Designing a minibinder against an Orc1-like AAA ATPase domain-containing protein

Our target is an Orc1-like AAA ATPase domain-containing protein from Ustilaginomycotina.

The target sequence, possibly a single domain: MSGASSNLTERMDLPGHEQTRQFVQQTGAATFTLDGERGTGKSQLCAQQADGRFTCVEIALEAKSLFSTMQSLNFFCTLPQDPAKTHINCQRIPSS

The starting binder: SKREVLNDMKNQLKMAIYFFGGEDMSDEDKELLKNWFRMLARMTAKRHPEYADVIEEFKRETLERIDELIKEFASQ

The two are predicted to dock like this:
Amino acid sequence: MSGASSNLTERMDLPGHEQTRQFVQQTGAATFTLDGERGTGKSQLCAQQADGRFTCVEIALEAKSLFSTMQSLNFFCTLPQDPAKTHINCQRIPSS
Amino acid sequence: SKREVLNDMKNQLKMAIYFFGGEDMSDEDKELLKNWFRMLARMTAKRHPEYADVIEEFKRETLERIDELIKEFASQ
């Protein structure tokens, strides 16, 4: 049985994870989009407000890490059906 | 239709495998993929309760063969 590596814990403690948590809390949005170019270490996270406004922030995480962070915050993320599109949609999972 | 629902789930899985790094996925990423797919099945069954049994079977079969599917989809 392999133990958890320190990298796993350090990834959850990265400033980008905290930035994401704060942004989700501050906007209170139920729907977000994320997009990021592989290898850049940065992604854009946009909150879609109920009135249709977008609020966007740059997060210092690769898109894969941001995807994982959003899931840890109780969001379900889906990928675009169209291969020409790169944005990922994340929706808050309703509790019961 | 049933076929369209299952095809959508398959396409989502294909894109997710590619997004998470294909054959180069870490064990952590693979577990995230599997947990995500379980949630996809749950959400899809809520949207299409008439297909819940078929969706559950598809989920079970997919998870059993996830390593094979990763190789298959990563080569595309």

Every structure and every change in binding here comes from prediction, with nothing measured.

We begin with F20L, in the binder's first helix, where Phe20 lies against target Lys64 and Phe67. The substitution is predicted to be strongly advantageous, and this variant becomes the parent sequence, the one we build on. Leucine keeps the Lys64 contact and gives up Phe67. A smaller hydrophobic side chain may simply fit this spot more comfortably.

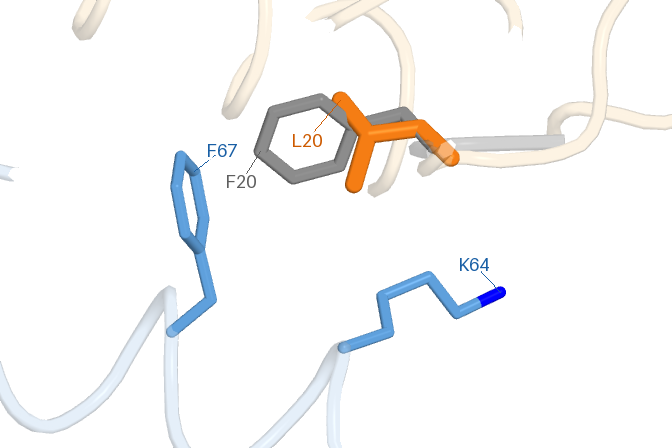
F20L beside target Lys64 and Phe67, with the old side chain gray, the new one orange and target residues blue. Each close-up shows one of several predicted models, with close polar atoms joined by dashes; a bond that most other predictions lack is treated as absent in the text.

Next door is F19I. Binder Phe19 nestles among target Ala63, Lys64, Phe67, Leu79 and Ile88, and makes a backbone hydrogen bond to Arg38. The calculation strongly disfavors this step. Isoleucine reaches only Lys64, Phe67 and Ile88, and binder Leu20 and Trp36 lose contacts too. A short, branched side chain probably cannot fill the space the ring occupies.

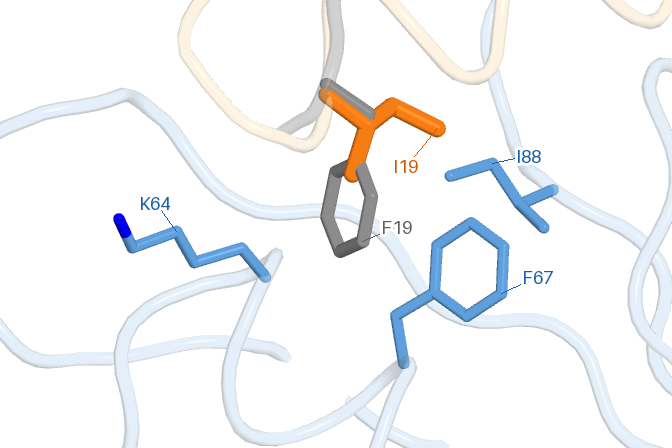
F19I with target Lys64, Phe67 and Ile88, the old binder overlaid on the new pose.

Now take M15L with V54A. In the binder's first helix, Met15 rests on target Leu79, while Val54, in its third, has no lasting contact with the target. The pair is predicted to be tolerated, with no clear gain, so the parent sequence stands. Leu15 keeps Leu79 and adds target Gln81, suggesting that either hydrophobic side chain can serve.

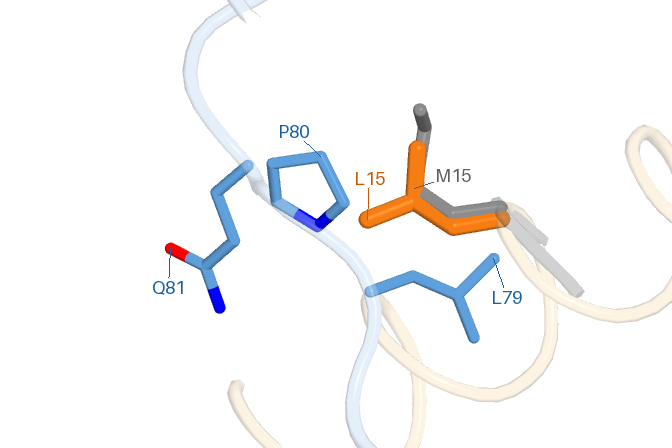
M15L beside target Leu79, Pro80 and Gln81.

The next step combines N11W and F19L. Binder Asn11 only grazes target Gln81, whereas Phe19 occupies its largely hydrophobic pocket. By the model, this variant is less likely to bind. Trp11 just brushes target Pro80, and Leu19 holds only Phe67 and Ile88. Poorer filling of the pocket is the likely cause, though the tryptophan may contribute.

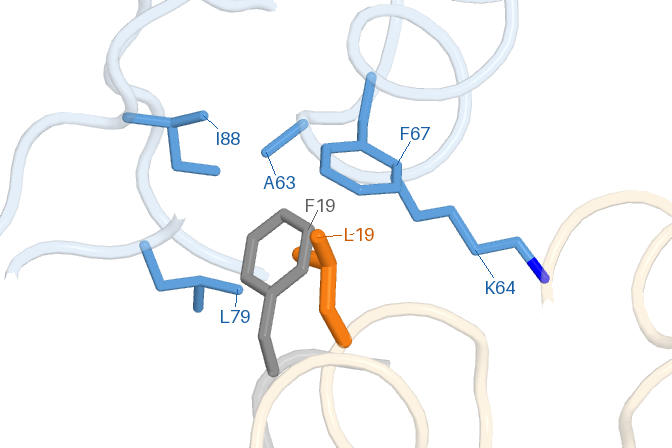
F19L among target Ala63, Lys64, Phe67, Leu79 and Ile88.

Staying in the first helix, we try A16S and Y18F. Binder Ala16 lightly touches target Leu79, as Tyr18 does target Arg38. The predicted effect is negative. Both light contacts persist, but binder Trp36 comes away from Leu79. A small polar serine may suit these greasy surroundings poorly, but the contacts do not settle which substitution is responsible.

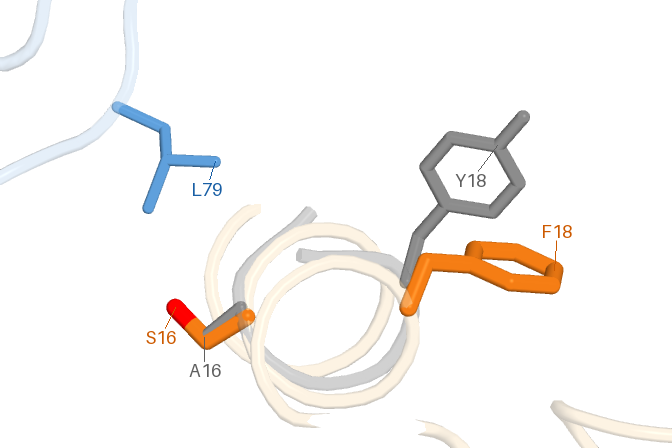
Y18F and A16S, with target Leu79.

K10E reverses a charge at binder Lys10, which has no stable partner on the target. The predicted effect is neutral, and we keep lysine. Glutamate finds no partner either, so the charge here probably matters little to the interface.

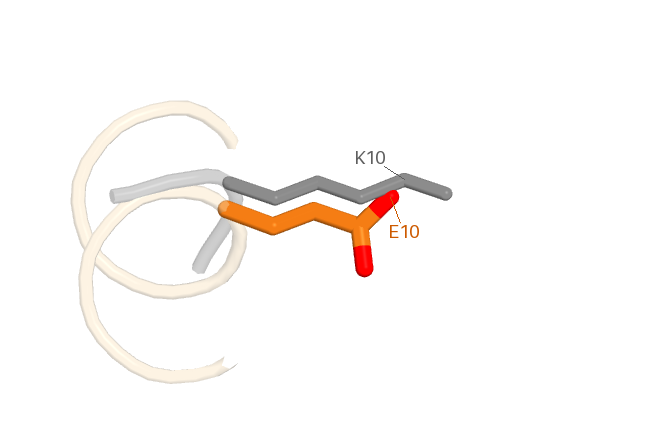
K10E, with no target residue near enough to draw.

Consider Q12D with A16M. Binder Gln12 lies along target Thr78 and Leu79 and hydrogen-bonds to the backbone of Leu79, the residue that Ala16 grazes. This step is disfavored by the calculation. Asp12 bonds to target Gln81 instead, Met16 presses against Phe67 and Leu79, and binder Trp36 loses Leu79. Aspartate may be too short to replace glutamine, or methionine may crowd the tryptophan.

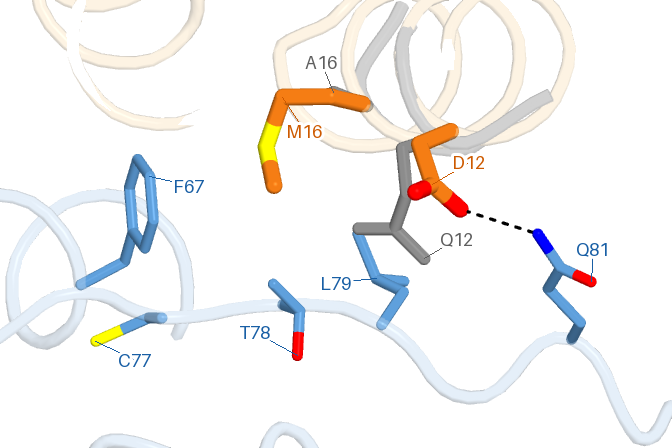
Q12D and A16M with target Phe67, Cys77, Thr78, Leu79 and Gln81.

Q12N changes that same glutamine alone, with its hold on target Thr78 and Leu79. It is predicted to be severely damaging. Asparagine only skims Thr78 and Gln81, the backbone hydrogen bond is gone, and binder Trp36 again loses Leu79. The amide is the same but the chain is one carbon shorter, so reach appears to matter.

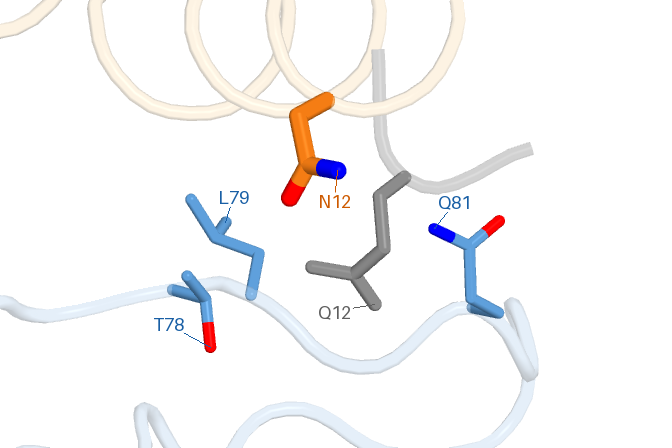
Q12N beside target Thr78, Leu79 and Gln81.

Now D8E, M15L, E64A and L69T arrive together. Of these binder positions, only Met15 has a steady contact in the parent sequence, with target Leu79. The calculation favors the set, and all four enter the parent sequence. Leu15 lies against Leu79 and Gln81, Glu8 just reaches Gln81, and Ala64 and Thr69 stay off the interface. M15L made no clear difference alongside V54A, so we cannot assign the gain to any one substitution.

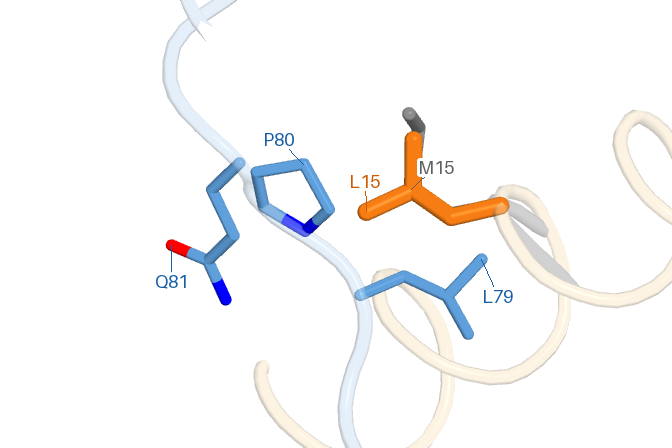
M15L with target Leu79, Pro80 and Gln81.

The following step brings Q12F, F19Q, L20D and M39T. Binder Gln12 bonds to the target's Leu79 backbone, Phe19 fills its pocket, Leu20 meets target Lys64, and Met39, in the second helix, covers target Phe76 and Ile93. This variant is far less likely to bind, by the model. It cannot be placed reliably on the target, so we have no new contacts to read. Making hydrophobic interface residues polar is a plausible cause.

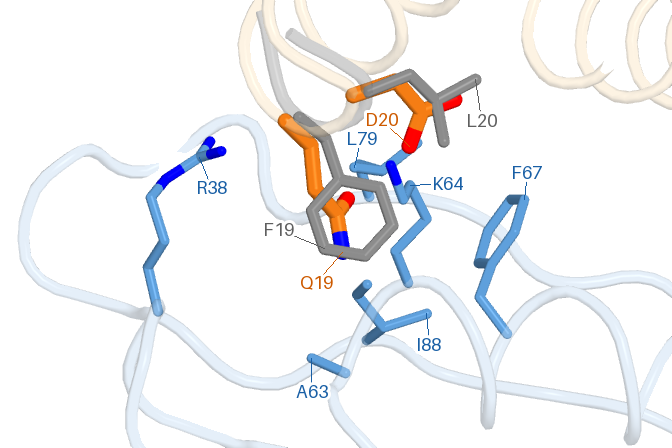
F19Q and L20D overlaid on the earlier pose, with target Arg38, Ala63, Lys64, Phe67, Leu79 and Ile88.

Another set is F19A, L20F, M39V and L40M. Binder Phe19 and Leu20 share target Lys64, while binder Met39 and Leu40 share target Phe76. The predicted effect is strongly negative, and again no trustworthy arrangement emerges. Earlier steps point to the emptied pocket at 19 and the restored ring at 20, though neither is isolated here.

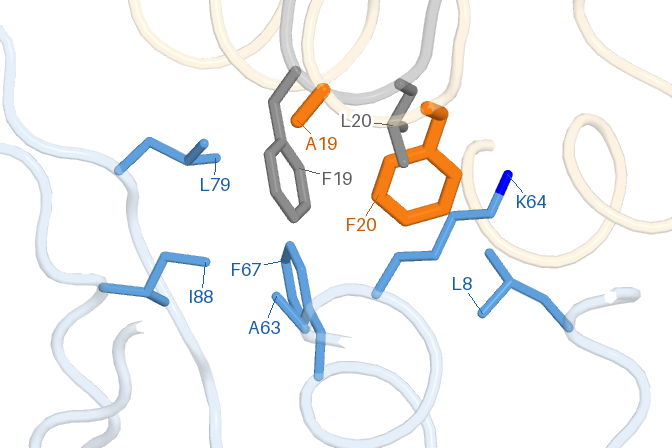
F19A and L20F with target Leu8, Ala63, Lys64, Phe67, Leu79 and Ile88.

We turn to D29N, in the binder's second helix, where Asp29 sits against target Lys64 and forms a salt bridge with it. The step is heavily disfavored by the calculation. Asparagine hardly meets the lysine, binder Leu20 loses it too, and Phe19 loses its backbone bond to target Arg38. Since the shape is nearly unchanged, the charge probably helps position Lys64 in this parent sequence.

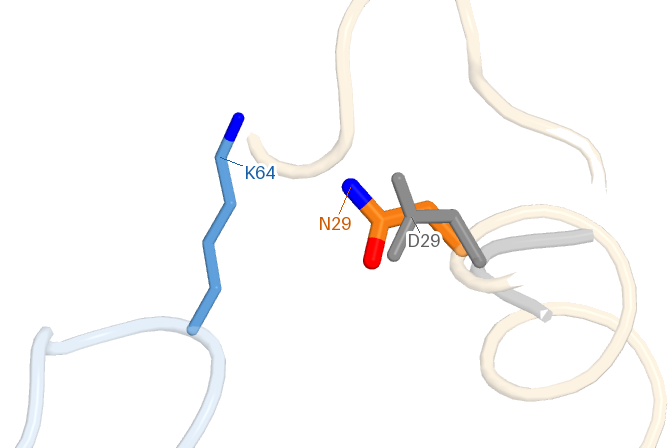
D29N beside target Lys64.

Next come L20W and L40W, at binder leucines that touch target Lys64 and Phe76 respectively. The pair is predicted to be very damaging. Both tryptophans keep those partners, with Trp20 adding target Phe67 and Trp40 adding Thr78, but binder Leu32 loses Phe67. Added contact need not mean a better fit. A ring at 20 may crowd the site, as phenylalanine seemed to, although Trp40 could share the blame.

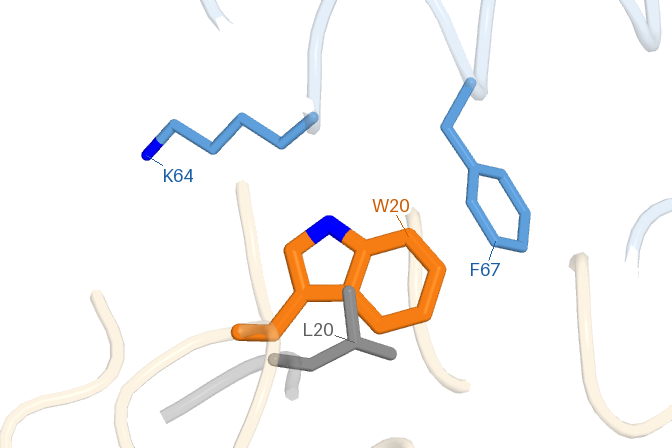
L20W beside target Lys64 and Phe67.

D29G returns us to the binder aspartate paired with target Lys64. By the model, binding becomes much less likely. Glycine makes no lasting target contact, and the bond from binder Phe19 to target Arg38 disappears. Nothing here makes up for the lost salt bridge, and glycine may also loosen the helix.

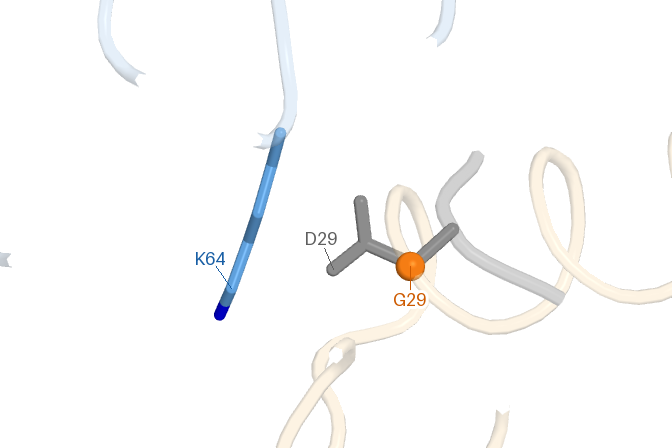
D29G beside target Lys64.

Along the second helix, we try L32T, W36I, L40M and M43W. Binder Leu32 meets target Phe67 and Ser68. Binder Trp36 spans target Phe67, Gln71, Phe76 and Leu79 and hydrogen-bonds to the Cys77 backbone, while Leu40 and Met43 lean on Phe76. The calculation strongly disfavors the set.

Thr32 makes only glancing contacts, Ile36 retains just Phe67 and Gln71, and binder Met39 loses Phe76. Met40 and Trp43 keep Phe76, Trp43 adds target Ile93 and Pro94, and binder Arg42 bonds to target Asn74. Losing the broad ring and hydrogen bond of Trp36 plausibly outweighs those gains, though it is never changed alone.

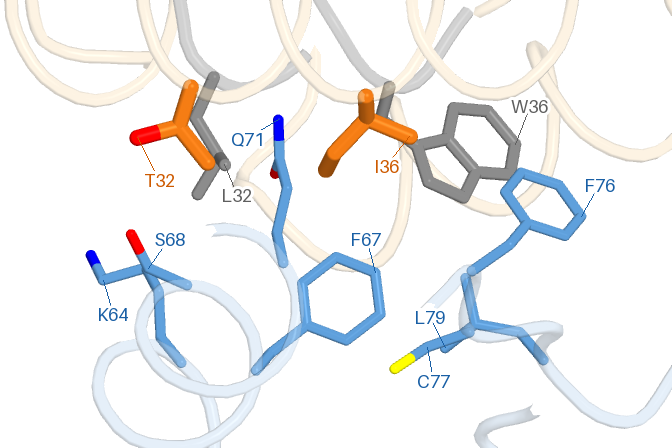
W36I and L32T with target residues including Phe67, Ser68, Gln71, Phe76, Cys77 and Leu79.

Now we pair A16T with F37L. Binder Ala16 grazes target Leu79, and Phe37 has no regular target contact. The predicted effect is positive, and both join the parent sequence. Thr16 brushes target Phe67 and Leu79, while Leu37 stays off the interface. Binder Leu32 and Met39 gain target Gln71, and Met43 gains Ile93, although Phe19 loses its bond to Arg38. The second helix may settle more snugly, through either substitution or both.

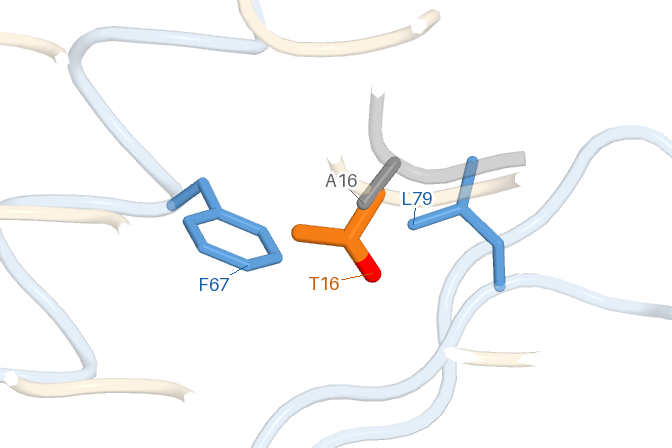
A16T beside target Phe67 and Leu79.

Then come Q12M, D29Q, R42M and K46W. Binder Gln12 touches target Thr78 and bonds to the Leu79 backbone, and Asp29 pairs with target Lys64. Binder Arg42 rests on target Ile93 and bonds to the backbone of Pro94, which Lys46 grazes. The set is predicted to be tolerated, without a gain, and is not carried forward.

Met12 lies against target Phe76 and Thr78, Gln29 skims Lys64, Met42 keeps Ile93, and Trp46 finds no steady partner. The contacts do not fully explain why losing the polar bonds costs so little. New packing by the long methionine at 12 may compensate.

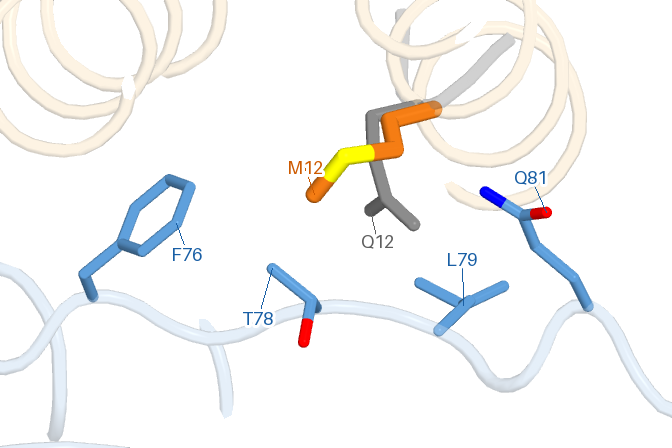
Q12M with target Phe76, Thr78, Leu79 and Gln81.

The best design therefore carries D8E, M15L, A16T, F20L, F37L, E64A and L69T. The calculation favors it greatly over the start and models its interface with confidence.

Its sequence: SKREVLNEMKNQLKLTIYFLGGEDMSDEDKELLKNWLRMLARMTAKRHPEYADVIEEFKRETLARIDETIKEFASQ

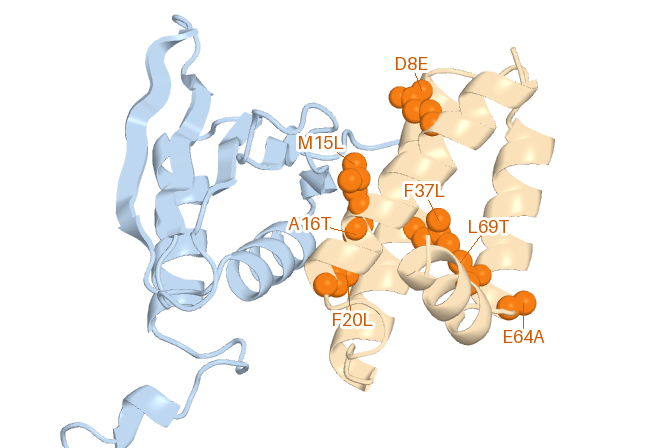
The final complex, with the target pale blue, the binder pale orange and side chains changed from the start as orange spheres.

So what does this target want? The predictions favor a mostly hydrophobic face on the binder's first two helices. At its center are Phe19, in the pocket around target Phe67, Leu79 and Ile88, and Trp36, against target Phe67 and Phe76 and bonded to the Cys77 backbone. Binder Met39, Leu40 and Met43 surround Phe76, and Leu32 meets target Ser68 and Gln71, though these and Trp36 are varied only in groups. Leucine is favored at binder position 20, leucine or methionine serves at 15, and threonine at 16 is favored together with Leu37.

Around that core, the predictions favor a long side chain at 12 that reaches target Thr78, and aspartate at 29 facing target Lys64, while binder Arg42 bonds to the target's Pro94 backbone. These polar bonds are not absolute requirements, since one combination does without them. What the predictions advise against is shrinking 19, shortening 12, putting a bulky ring at 20, removing the charge at 29 on its own, or making the hydrophobic center polar.